Interviewer: The target is a DUF3375 family protein from Gammaproteobacteria, possibly just one domain of it: MKQRARIARYRTLREQPLWKLLAADQAPEVIGLLQTLLLDSERRLPASVLHERLQRMLDELNVDQLLRELPRTAQVYIAHWLTQGWLERRLPEGAQQEEYELSTQAIQAIRFADGLEWTVRI

The starting design is an antibody Fv: VH: EVQLVESGGGLVQPGGSLRLSCAASGFTFNIYENHWVRQAPGKGLEWVASIFHYDGSTYYADSVKGRFTISADTSKNTAYLQMNSLRAEDTAVYYCARIVYNFDKDYRSQIEYWGQGTLVTVSS VL: DIQMTQSPSSLSASVGDRVTITCRASQDKRYYFAWYQQKPGKAPKLLIYSASYLESGVPSRFSGSRSGTDFTLTISSLQPEDFATYYCQQFYYSNNLYTFGQGTKVEIK

The two are predicted to dock like this:
């Protein structure tokens, strides 16, 4: 009985953006791209800037690699990441275009993954 | 699976209007695009218009901008092309196409569906 | 704006021939590049996507490649069912426009 309740709870929790990001097949690529775009220096980007920068990164990854990892456009990946709850968008007062940022759970997932490198210390 | 059926083609006089429909069945994904591509008799393919379902944005070829309007009714799983101020050069077979992305499975995913085409003839 | 120049406009070939069709983009910015086959009275059929990926169910005699702004469709050994018109197609992400090449008609010699 107790184990059924716990399994049901974790089945619900795995639908959270944090869990979905860490469990994604393309998690290394997505985490690396999102960290570079929206965590390292700039936490918010206008839509046009995010699209242009991500497309440039995808072009480099796909032209210069033996394997095509993310062969579609930045536009469709950004749409997917919004539906997954990893990106959020808003129209700030007075802004000419929407701005994008990482969701709280995406930040937590990225920081957890980044922190794994040192977990073997002691 | 998605199946696409175009309708609404026919004969119309110059300056007239038509509305084309592209009804989809079996659709289950949130990330998709609808496109209209036309082909004049004996000529090549010409992209006409797109609607991106995930943000509702629309784009048009210069040859139809201001005269044609692409739209969608998500509840009916149908895309539309409203064609106004029709000209002889708009005479073509109009294909609808839908591009569907299933990134839950594979970030390389793209599934492309085409209808059979509907003929629009603009003549007096 | 980005232009596509497809060549040749037509060609005649025999069964078994190696056929090469080229599209050239005016700028080195086109990343989403496809090849389509179309037979009379039919909708276009996707052959190659993302410049070099073979669509599922397409015979391995078809291949696509990119060199800078030049995109190439190759049919290594032409078959009777390959006589059709071929179109290159690109998607330019900055303005979300699709552009087809003018087509290449492959005819039996």
């Amino acid at each position: 009985m107790k184990q059924r309740a716990r399994i049901a709870r974790y089945r619900t929790l795995r639908e959270q953006p944090l869990w979905k990001l860490l469990a994604a097949d393309q998690a290394p690529e997505v985490i690396g791209l999102l960290q570079t775009l929206l965590l390292d220096s700039e936490r918010r980007l206008p839509a046009s800037v995010l699209h242009e920068r991500l497309q440039r990164m995808l072009d480099e990854l796909n032209v210069d690699q033996l394997l095509r990892e993310l062969p579609r456009t930045a536009q469709v990946y950004i749409a997917h990441w919004l539906t997954q709850g990893w990106l959020e968008r808003r129209l700030p007062e007075g802004a000419q275009q929407e701005e994008y940022e990482l969701s709280t759970q995406a930040i937590q997932a990225i920081r957890f993954a980044d922190g794994l490198e040192w977990t073997v210390r002691i | 699976e998605v199946q696409l059926v175009e309708s609404g083609g026919g004969l119309v006089q110059p300056g007239g209007s038509l509305r084309l429909s592209c009804a989809a069945s079996g659709f289950t994904f949130n990330i998709y695009e609808n496109h209209w591509v036309r082909q004049a008799p004996g000529k090549g393919l010409e992209w006409v218009a797109s609607i991106f379902h995930y943000d509702g944005s629309t784009y048009y070829a210069d040859s139809v901008k201001g005269r044609f309007t692409i739209s969608a009714d998500t509840s009916k799983n149908t895309a539309y092309l409203q064609m106004n101020s029709l000209r002889a050069e708009d005479t073509a077979v109009y294909y609808c196409a839908r591009i569907v992305y299933n990134f839950d499975k594979d970030y390389r995913s793209q599934i492309e569906y085409w209808g059979q085409g509907t003929l629009v003839t603009v003549s007096s | 704006d980005i232009q596509m120049t497809q060549s040749p406009s037509s060609l005649s070939a025999s069964v078994g021939d190696r056929v090469t069709i080229t599209c050239r983009a005016s700028q080195d910015k086109r990343y989403y590049f496809a090849w389509y086959q179309q037979k009379p009275g039919k909708a276009p059929k996707l052959l190659i996507y993302s410049a070099s990926y073979l669509e599922s169910g397409v015979p391995s005699r078809f291949s696509g490649s990119r060199s800078g702004t030049d995109f190439t469709l190759t049919i290594s050994s032409l078959q009777p069912e390959d006589f059709a018109t071929y179109y290159c197609q690109q998607f330019y992400y900055s303005n979300n426009l699709y552009t087809f090449g003018q087509g290449t008609k492959v005819e039996i010699k």

How does it sit?

Designer: Mainly against the target's loop around Arg72 and the helix that follows, through His80. Heavy-chain CDR-H3 covers this stretch, with CDR-H1 and CDR-H2 alongside, while the light chain reaches the same loop and Gln55. Numbering is sequential along each chain. Every structure and outcome here comes from computer prediction, with nothing measured in a laboratory.

Interviewer: What happens with heavy-chain R108Y and light-chain S52T together?

Designer: Heavy-chain Arg108 rests on the target's Pro71 and makes a backbone hydrogen bond to Arg72; light-chain Ser52 only grazes Arg68. The variant is predicted to bind far worse, so the start remains the running best. No reliable pose emerges, and this pair alone cannot show which substitution is responsible.

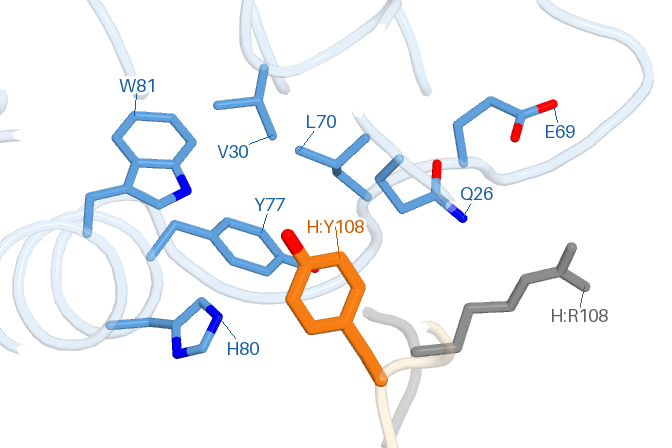
Heavy-chain R108Y overlaid on the starting pose near target Leu70, Tyr77 and Trp81, with the old side chain gray, the new one orange and target residues blue. Each close-up shows one of several predicted models, with close polar atoms joined by dashes; the description keeps to bonds found in a majority of the models.

Interviewer: And light-chain Y31H with Y32H?

Designer: Tyr31 has no consistent contact, while Tyr32 lies against the target's Arg72 and Thr73 and hydrogen-bonds to the Arg72 backbone. Predicted binding is about the same, and neither is kept. His32 retains the packing without the bond, His31 stays free, and heavy-chain Ile31 and Phe52 gain contacts. A smaller ring may suffice here.

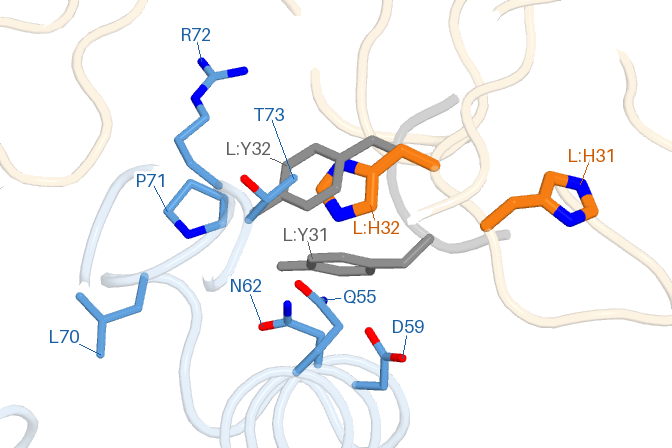
Light-chain Y31H and Y32H near target Gln55, Arg72 and Thr73.

Interviewer: What about heavy-chain F103H?

Designer: Phe103 nestles among the target's Arg72, Val76, Tyr77 and His80. With histidine, the design is predicted to bind far worse and is dropped. There is no dependable pose to inspect, but a smaller, polar ring plausibly gives up nonpolar packing that this design relies on.

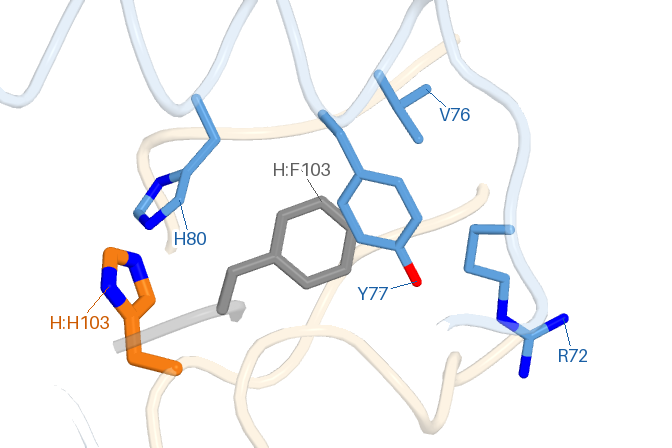
Heavy-chain F103H overlaid on the starting pose beside target Arg72, Val76, Tyr77 and His80.

Interviewer: Suppose heavy-chain S109I comes with light-chain Y32W and Y93F?

Designer: Ser109 brushes the target's Arg72, Tyr32 holds Arg72 and Thr73, and Tyr93 leans on Gln55. This combination is predicted to bind far worse, and the start stands. The model finds no convincing arrangement, leaving the cause unresolved.

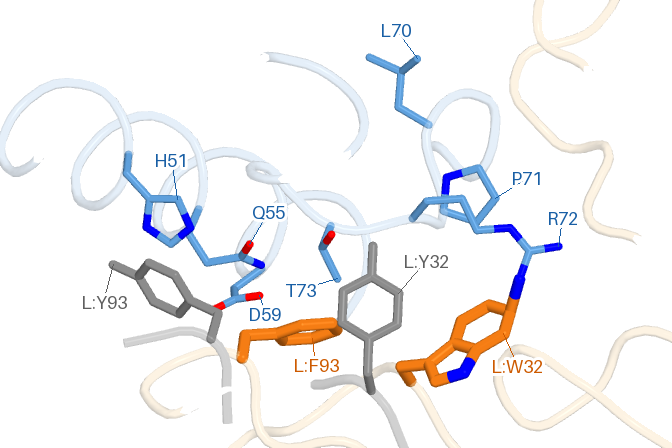
Light-chain Y32W and Y93F near target Gln55, Arg72 and Thr73.

Interviewer: How does light-chain S52T fare alone?

Designer: Ser52, again, just grazes the target's Arg68. This variant is predicted to bind better and becomes the running best. Thr52 has no lasting contact, although heavy-chain Phe52 now meets Gln75, so any benefit seems indirect. It also points to heavy-chain R108Y as the likely problem in the earlier pair.

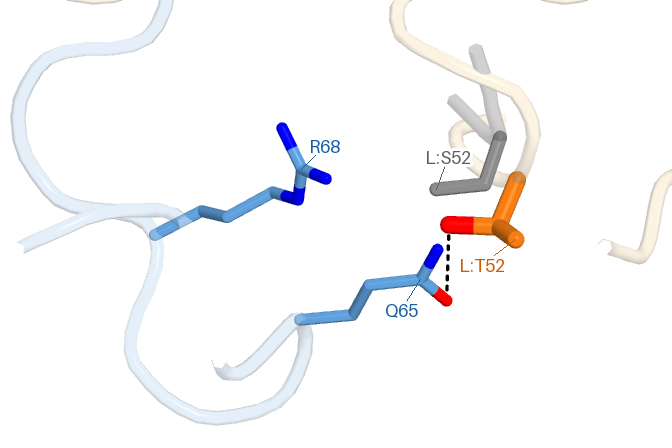
Light-chain S52T near target Gln65 and Arg68.

Interviewer: Then heavy-chain Y54M and D55L, plus light-chain N96Y?

Designer: Tyr54 covers the target's Gln75, Val76 and Ala79, while Asp55 and Asn96 hardly reach Gln75 in the running best. Together they are predicted to bind better, and all three carry forward.

Met54 contacts Ala79 and Thr83 and makes a backbone hydrogen bond to Arg89. Leu55 settles against Gln75 and Ile78. Tyr96 packs against His51 and Gln75, hydrogen-bonding to His51. Heavy-chain Phe52 also gains Val76 and Ala79, though heavy-chain Tyr107 loses its bond to Trp81. Fuller coverage of the helix's nonpolar surface probably helps, but the credit belongs to the group.

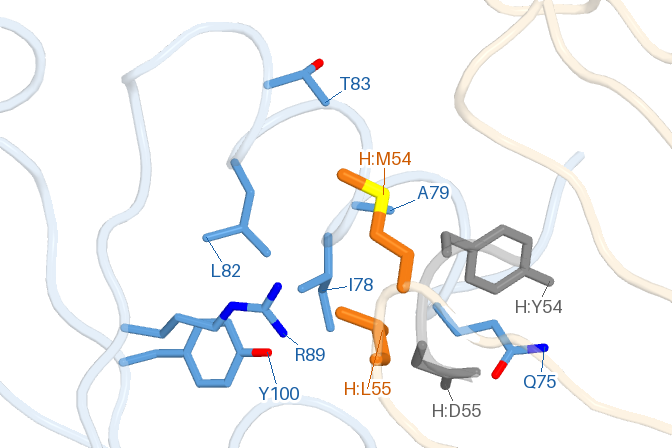
Heavy-chain Y54M and D55L beside target Gln75, Ile78, Ala79, Thr83 and Arg89.

Interviewer: What does heavy-chain Y101I do?

Designer: Tyr101 lies against the target's Arg72 and Val76. The variant is predicted to bind far worse and is discarded. Ile101 keeps only Val76; heavy-chain Phe103 also loses Arg72, and Tyr107 its backbone bond to Tyr77. An aromatic face suits arginine's flat, charged end, and this one may brace the surrounding loop too.

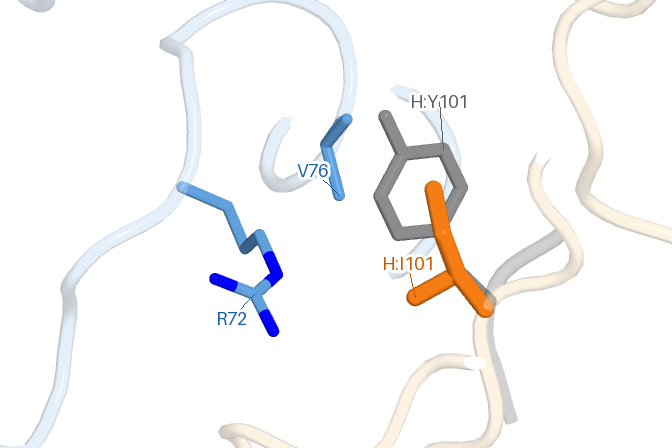
Heavy-chain Y101I beside target Arg72 and Val76.

Interviewer: And heavy-chain I31T?

Designer: Ile31 presses on the target's Ala79 and His80. Threonine is predicted to bind worse, so isoleucine stays. Thr31 only skims those residues and Val76, and heavy-chain Phe52 loses Ala79. Despite gains at heavy-chain Leu55 and Tyr107, the shorter, more polar side chain seems to cover this patch poorly.

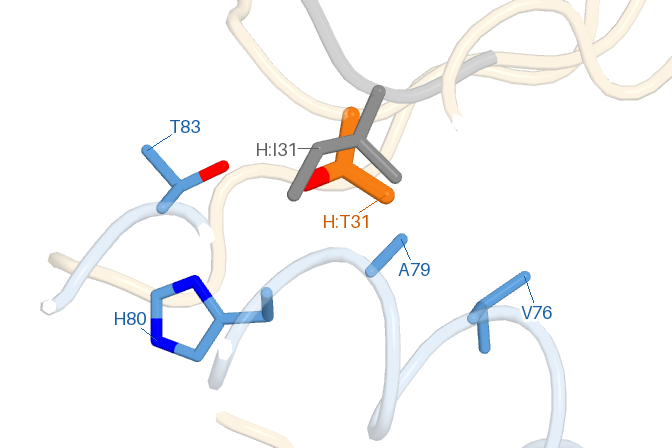
Heavy-chain I31T near target Val76, Ala79 and His80.

Interviewer: What about heavy-chain S109Y?

Designer: Ser109 makes only glancing contact with the target's Arg72. This one is predicted to bind worse and is set aside. Tyr109 finds no steady partner. Its bulk might disturb the loop, but the contacts don't explain the decline.

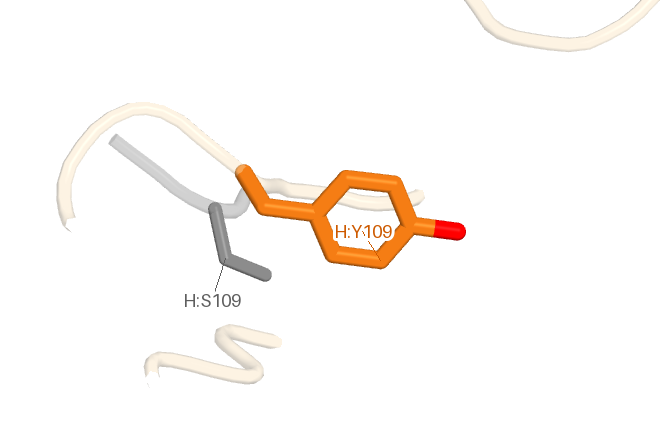
Heavy-chain S109Y, with no target residue close enough to draw.

Interviewer: How about heavy-chain L55M with F103Y?

Designer: Leu55 touches the target's Gln75 and Ile78; Phe103 spans Arg72, Val76, Tyr77 and His80. The pair is predicted to bind far worse, and neither is kept. Met55 shifts to Ile78 and Ala79, Tyr103 retains only His80, and heavy-chain Tyr107 loses its backbone bond to Tyr77. The added hydroxyl may fit badly, though the methionine could contribute.

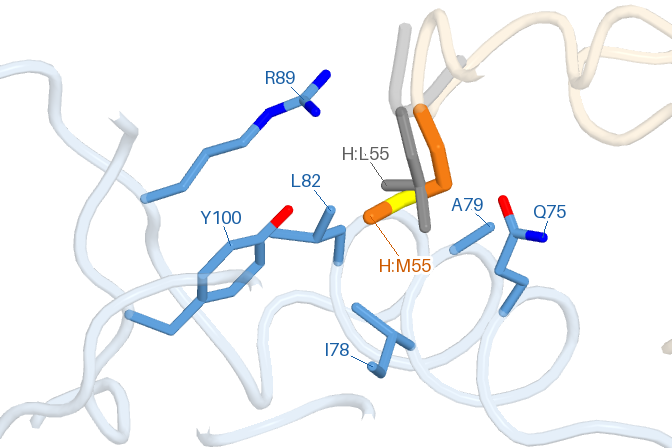
Heavy-chain L55M near target Gln75, Ile78 and Ala79.

Interviewer: And heavy-chain M54F, L55F and F103E?

Designer: Met54 reaches the target's Ala79, Thr83 and Arg89, while Leu55 and Phe103 sit as just described. The prediction is essentially unchanged, so the running best stands. Glu103 has no stable contact, and heavy-chain Tyr107 loses several. However, Phe54 and Phe55 both reach Ala79 and Leu82, with Phe55 also holding Gln75 and Ile78. That broader packing may compensate, so Phe103 is apparently not indispensable in every setting.

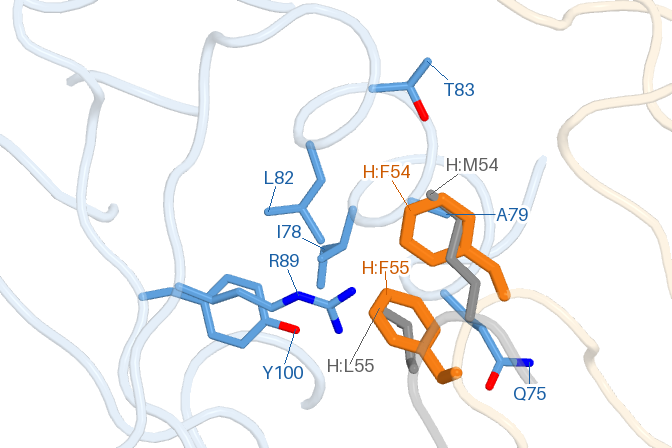
Heavy-chain M54F and L55F beside target Gln75, Ile78, Ala79 and Leu82.

Interviewer: What happens with light-chain R30F and Y93S?

Designer: In the running best, Arg30 rests against the target's Asp59, and Tyr93 against Gln55 and Asp59. The resulting variant is predicted to bind better and takes over as the running best. Phe30 makes no regular contact, while Ser93 keeps Gln55 and hydrogen-bonds to Asp59. A small hydroxyl donor plausibly suits that carboxylate, although neither substitution is seen alone.

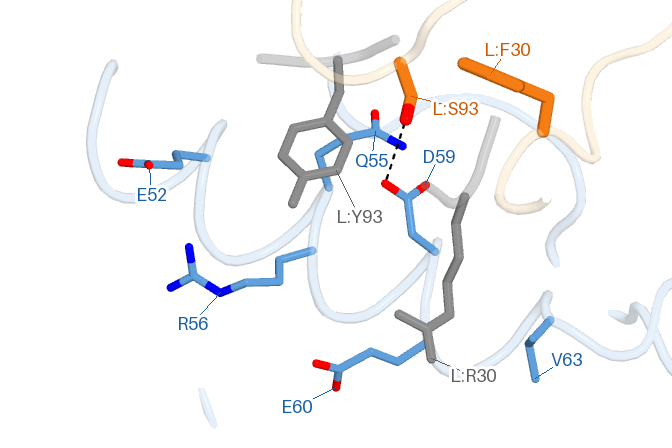
Light-chain R30F and Y93S near target Gln55 and Asp59.

Interviewer: And light-chain Y96V?

Designer: Tyr96 now packs against the target's His51 and Gln75, with hydrogen bonds to His51, Gln55 and the Gln75 backbone. With valine, the design is predicted to bind worse, so tyrosine remains. Val96 scarcely reaches His51. It is short and its side chain cannot hydrogen-bond, which suggests tyrosine's reach and hydroxyl matter here.

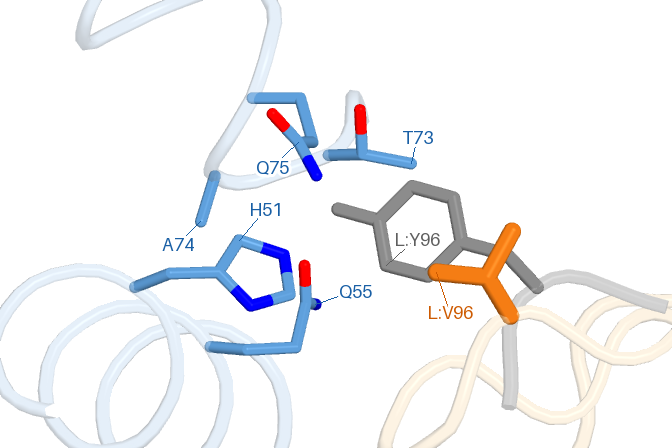
Light-chain Y96V near target His51, Gln55 and Gln75.

Interviewer: What about heavy-chain S57N and Q110E with light-chain K29I?

Designer: Ser57 hydrogen-bonds to the target's Gln75, Gln110 packs against and hydrogen-bonds to Arg72, and Lys29 has no settled contact. The trio is predicted to bind far worse and is dropped. Asn57 keeps its bond, Ile29 stays free, and Glu110 forms a salt bridge with Arg72. Elsewhere some contacts appear, but heavy-chain Phe52 loses Ala79, heavy-chain Met54 loses Arg89, and light-chain Phe91 loses Thr73. No single cause is clear, but a new salt bridge guarantees nothing.

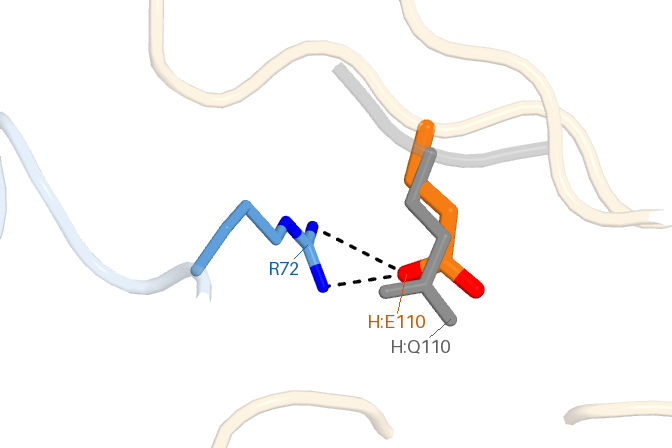
Heavy-chain Q110E beside target Arg72.

Interviewer: How does heavy-chain Y107L fare?

Designer: Tyr107 touches the target's Gln26, Val30, Leu70, Tyr77 and His80, with a hydrogen bond to His80 and a backbone one to Tyr77. Leucine is predicted to bind worse and is not kept. It preserves Gln26, Leu70 and the backbone bond, but loses the rest, and heavy-chain Phe103 slips off Arg72. The pocket seems to favor a long ring with a polar tip.

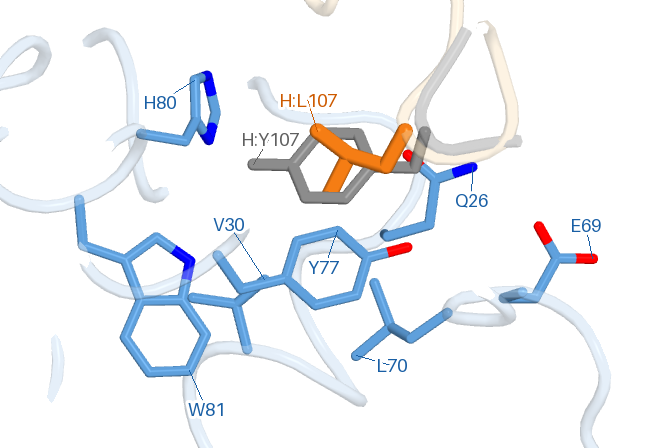
Heavy-chain Y107L among target Gln26, Val30, Leu70, Tyr77 and His80.

Interviewer: And heavy-chain I31T in the current running best?

Designer: Ile31 still sits on the target's Ala79 and His80. Once more, the variant is predicted to bind worse and is dropped. Thr31 makes only faint contact, and heavy-chain Phe52 again loses Ala79, reinforcing the case for nonpolar bulk here.

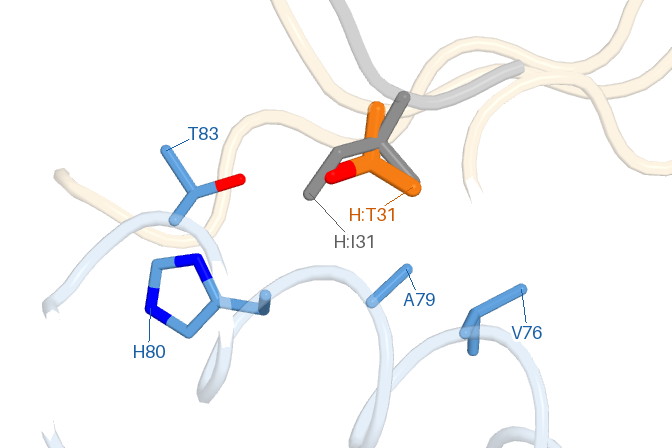
Heavy-chain I31T beside target Val76, Ala79, His80 and Thr83.

Interviewer: What about heavy-chain S57N with light-chain F33L and Y92D?

Designer: Ser57 bonds to the target's Gln75, while Phe33 and Tyr92 have no persistent contacts. Predicted binding holds roughly level, and the running best stays. Asn57 maintains the bond, Leu33 and Asp92 remain unengaged, and heavy-chain Phe103 loses Arg72. Asparagine seems tolerable here, making it a less likely cause of the earlier trio's decline.

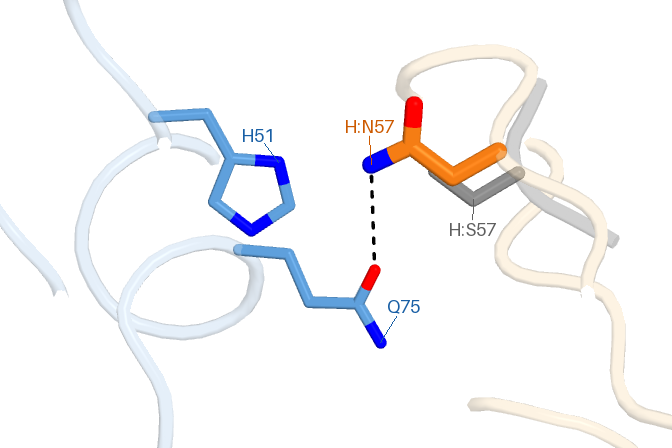
Heavy-chain S57N near target His51 and Gln75.

Interviewer: Which design comes out best overall?

Designer: The one carrying heavy-chain Y54M and D55L with light-chain R30F, S52T, Y93S and N96Y. It is predicted to bind far better than the start, with a confidently modelled interface.

Its sequence is: VH: EVQLVESGGGLVQPGGSLRLSCAASGFTFNIYENHWVRQAPGKGLEWVASIFHMLGSTYYADSVKGRFTISADTSKNTAYLQMNSLRAEDTAVYYCARIVYNFDKDYRSQIEYWGQGTLVTVSS VL: DIQMTQSPSSLSASVGDRVTITCRASQDKFYYFAWYQQKPGKAPKLLIYSATYLESGVPSRFSGSRSGTDFTLTISSLQPEDFATYYCQQFYSSNYLYTFGQGTKVEIK

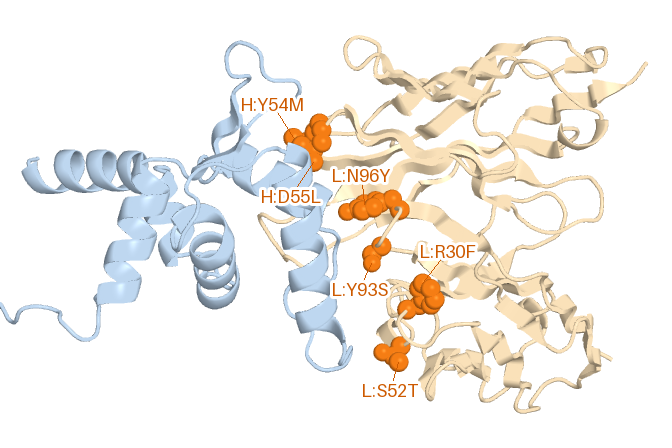
The final complex, with the target pale blue, the binder pale orange and side chains that differ from the start as orange spheres.

Interviewer: So what does this target want from a binder?

Designer: The predictions favor aromatic side chains around its Arg72, Val76, Tyr77 and His80, supplied by heavy-chain Tyr101, Phe103 and Tyr107, with Arg108 kept beside the target's Pro71. Along its Ile78 and Ala79, they favor nonpolar coverage from heavy-chain Ile31, Phe52, Met54 and Leu55. Its polar His51, Gln55, Asp59 and Gln75 suit hydrogen-bonding partners: long light-chain Tyr96, and small light-chain Ser93 and heavy-chain Ser57.

They discourage trading those tyrosines for aliphatic residues, putting threonine at heavy-chain 31, or adding bulk at heavy-chain 109. A more polar residue at heavy-chain 103 is risky, holding level only alongside phenylalanines at heavy-chain 54 and 55. They also give no support to counting on a salt bridge to the target's Arg72 while the surrounding contacts loosen.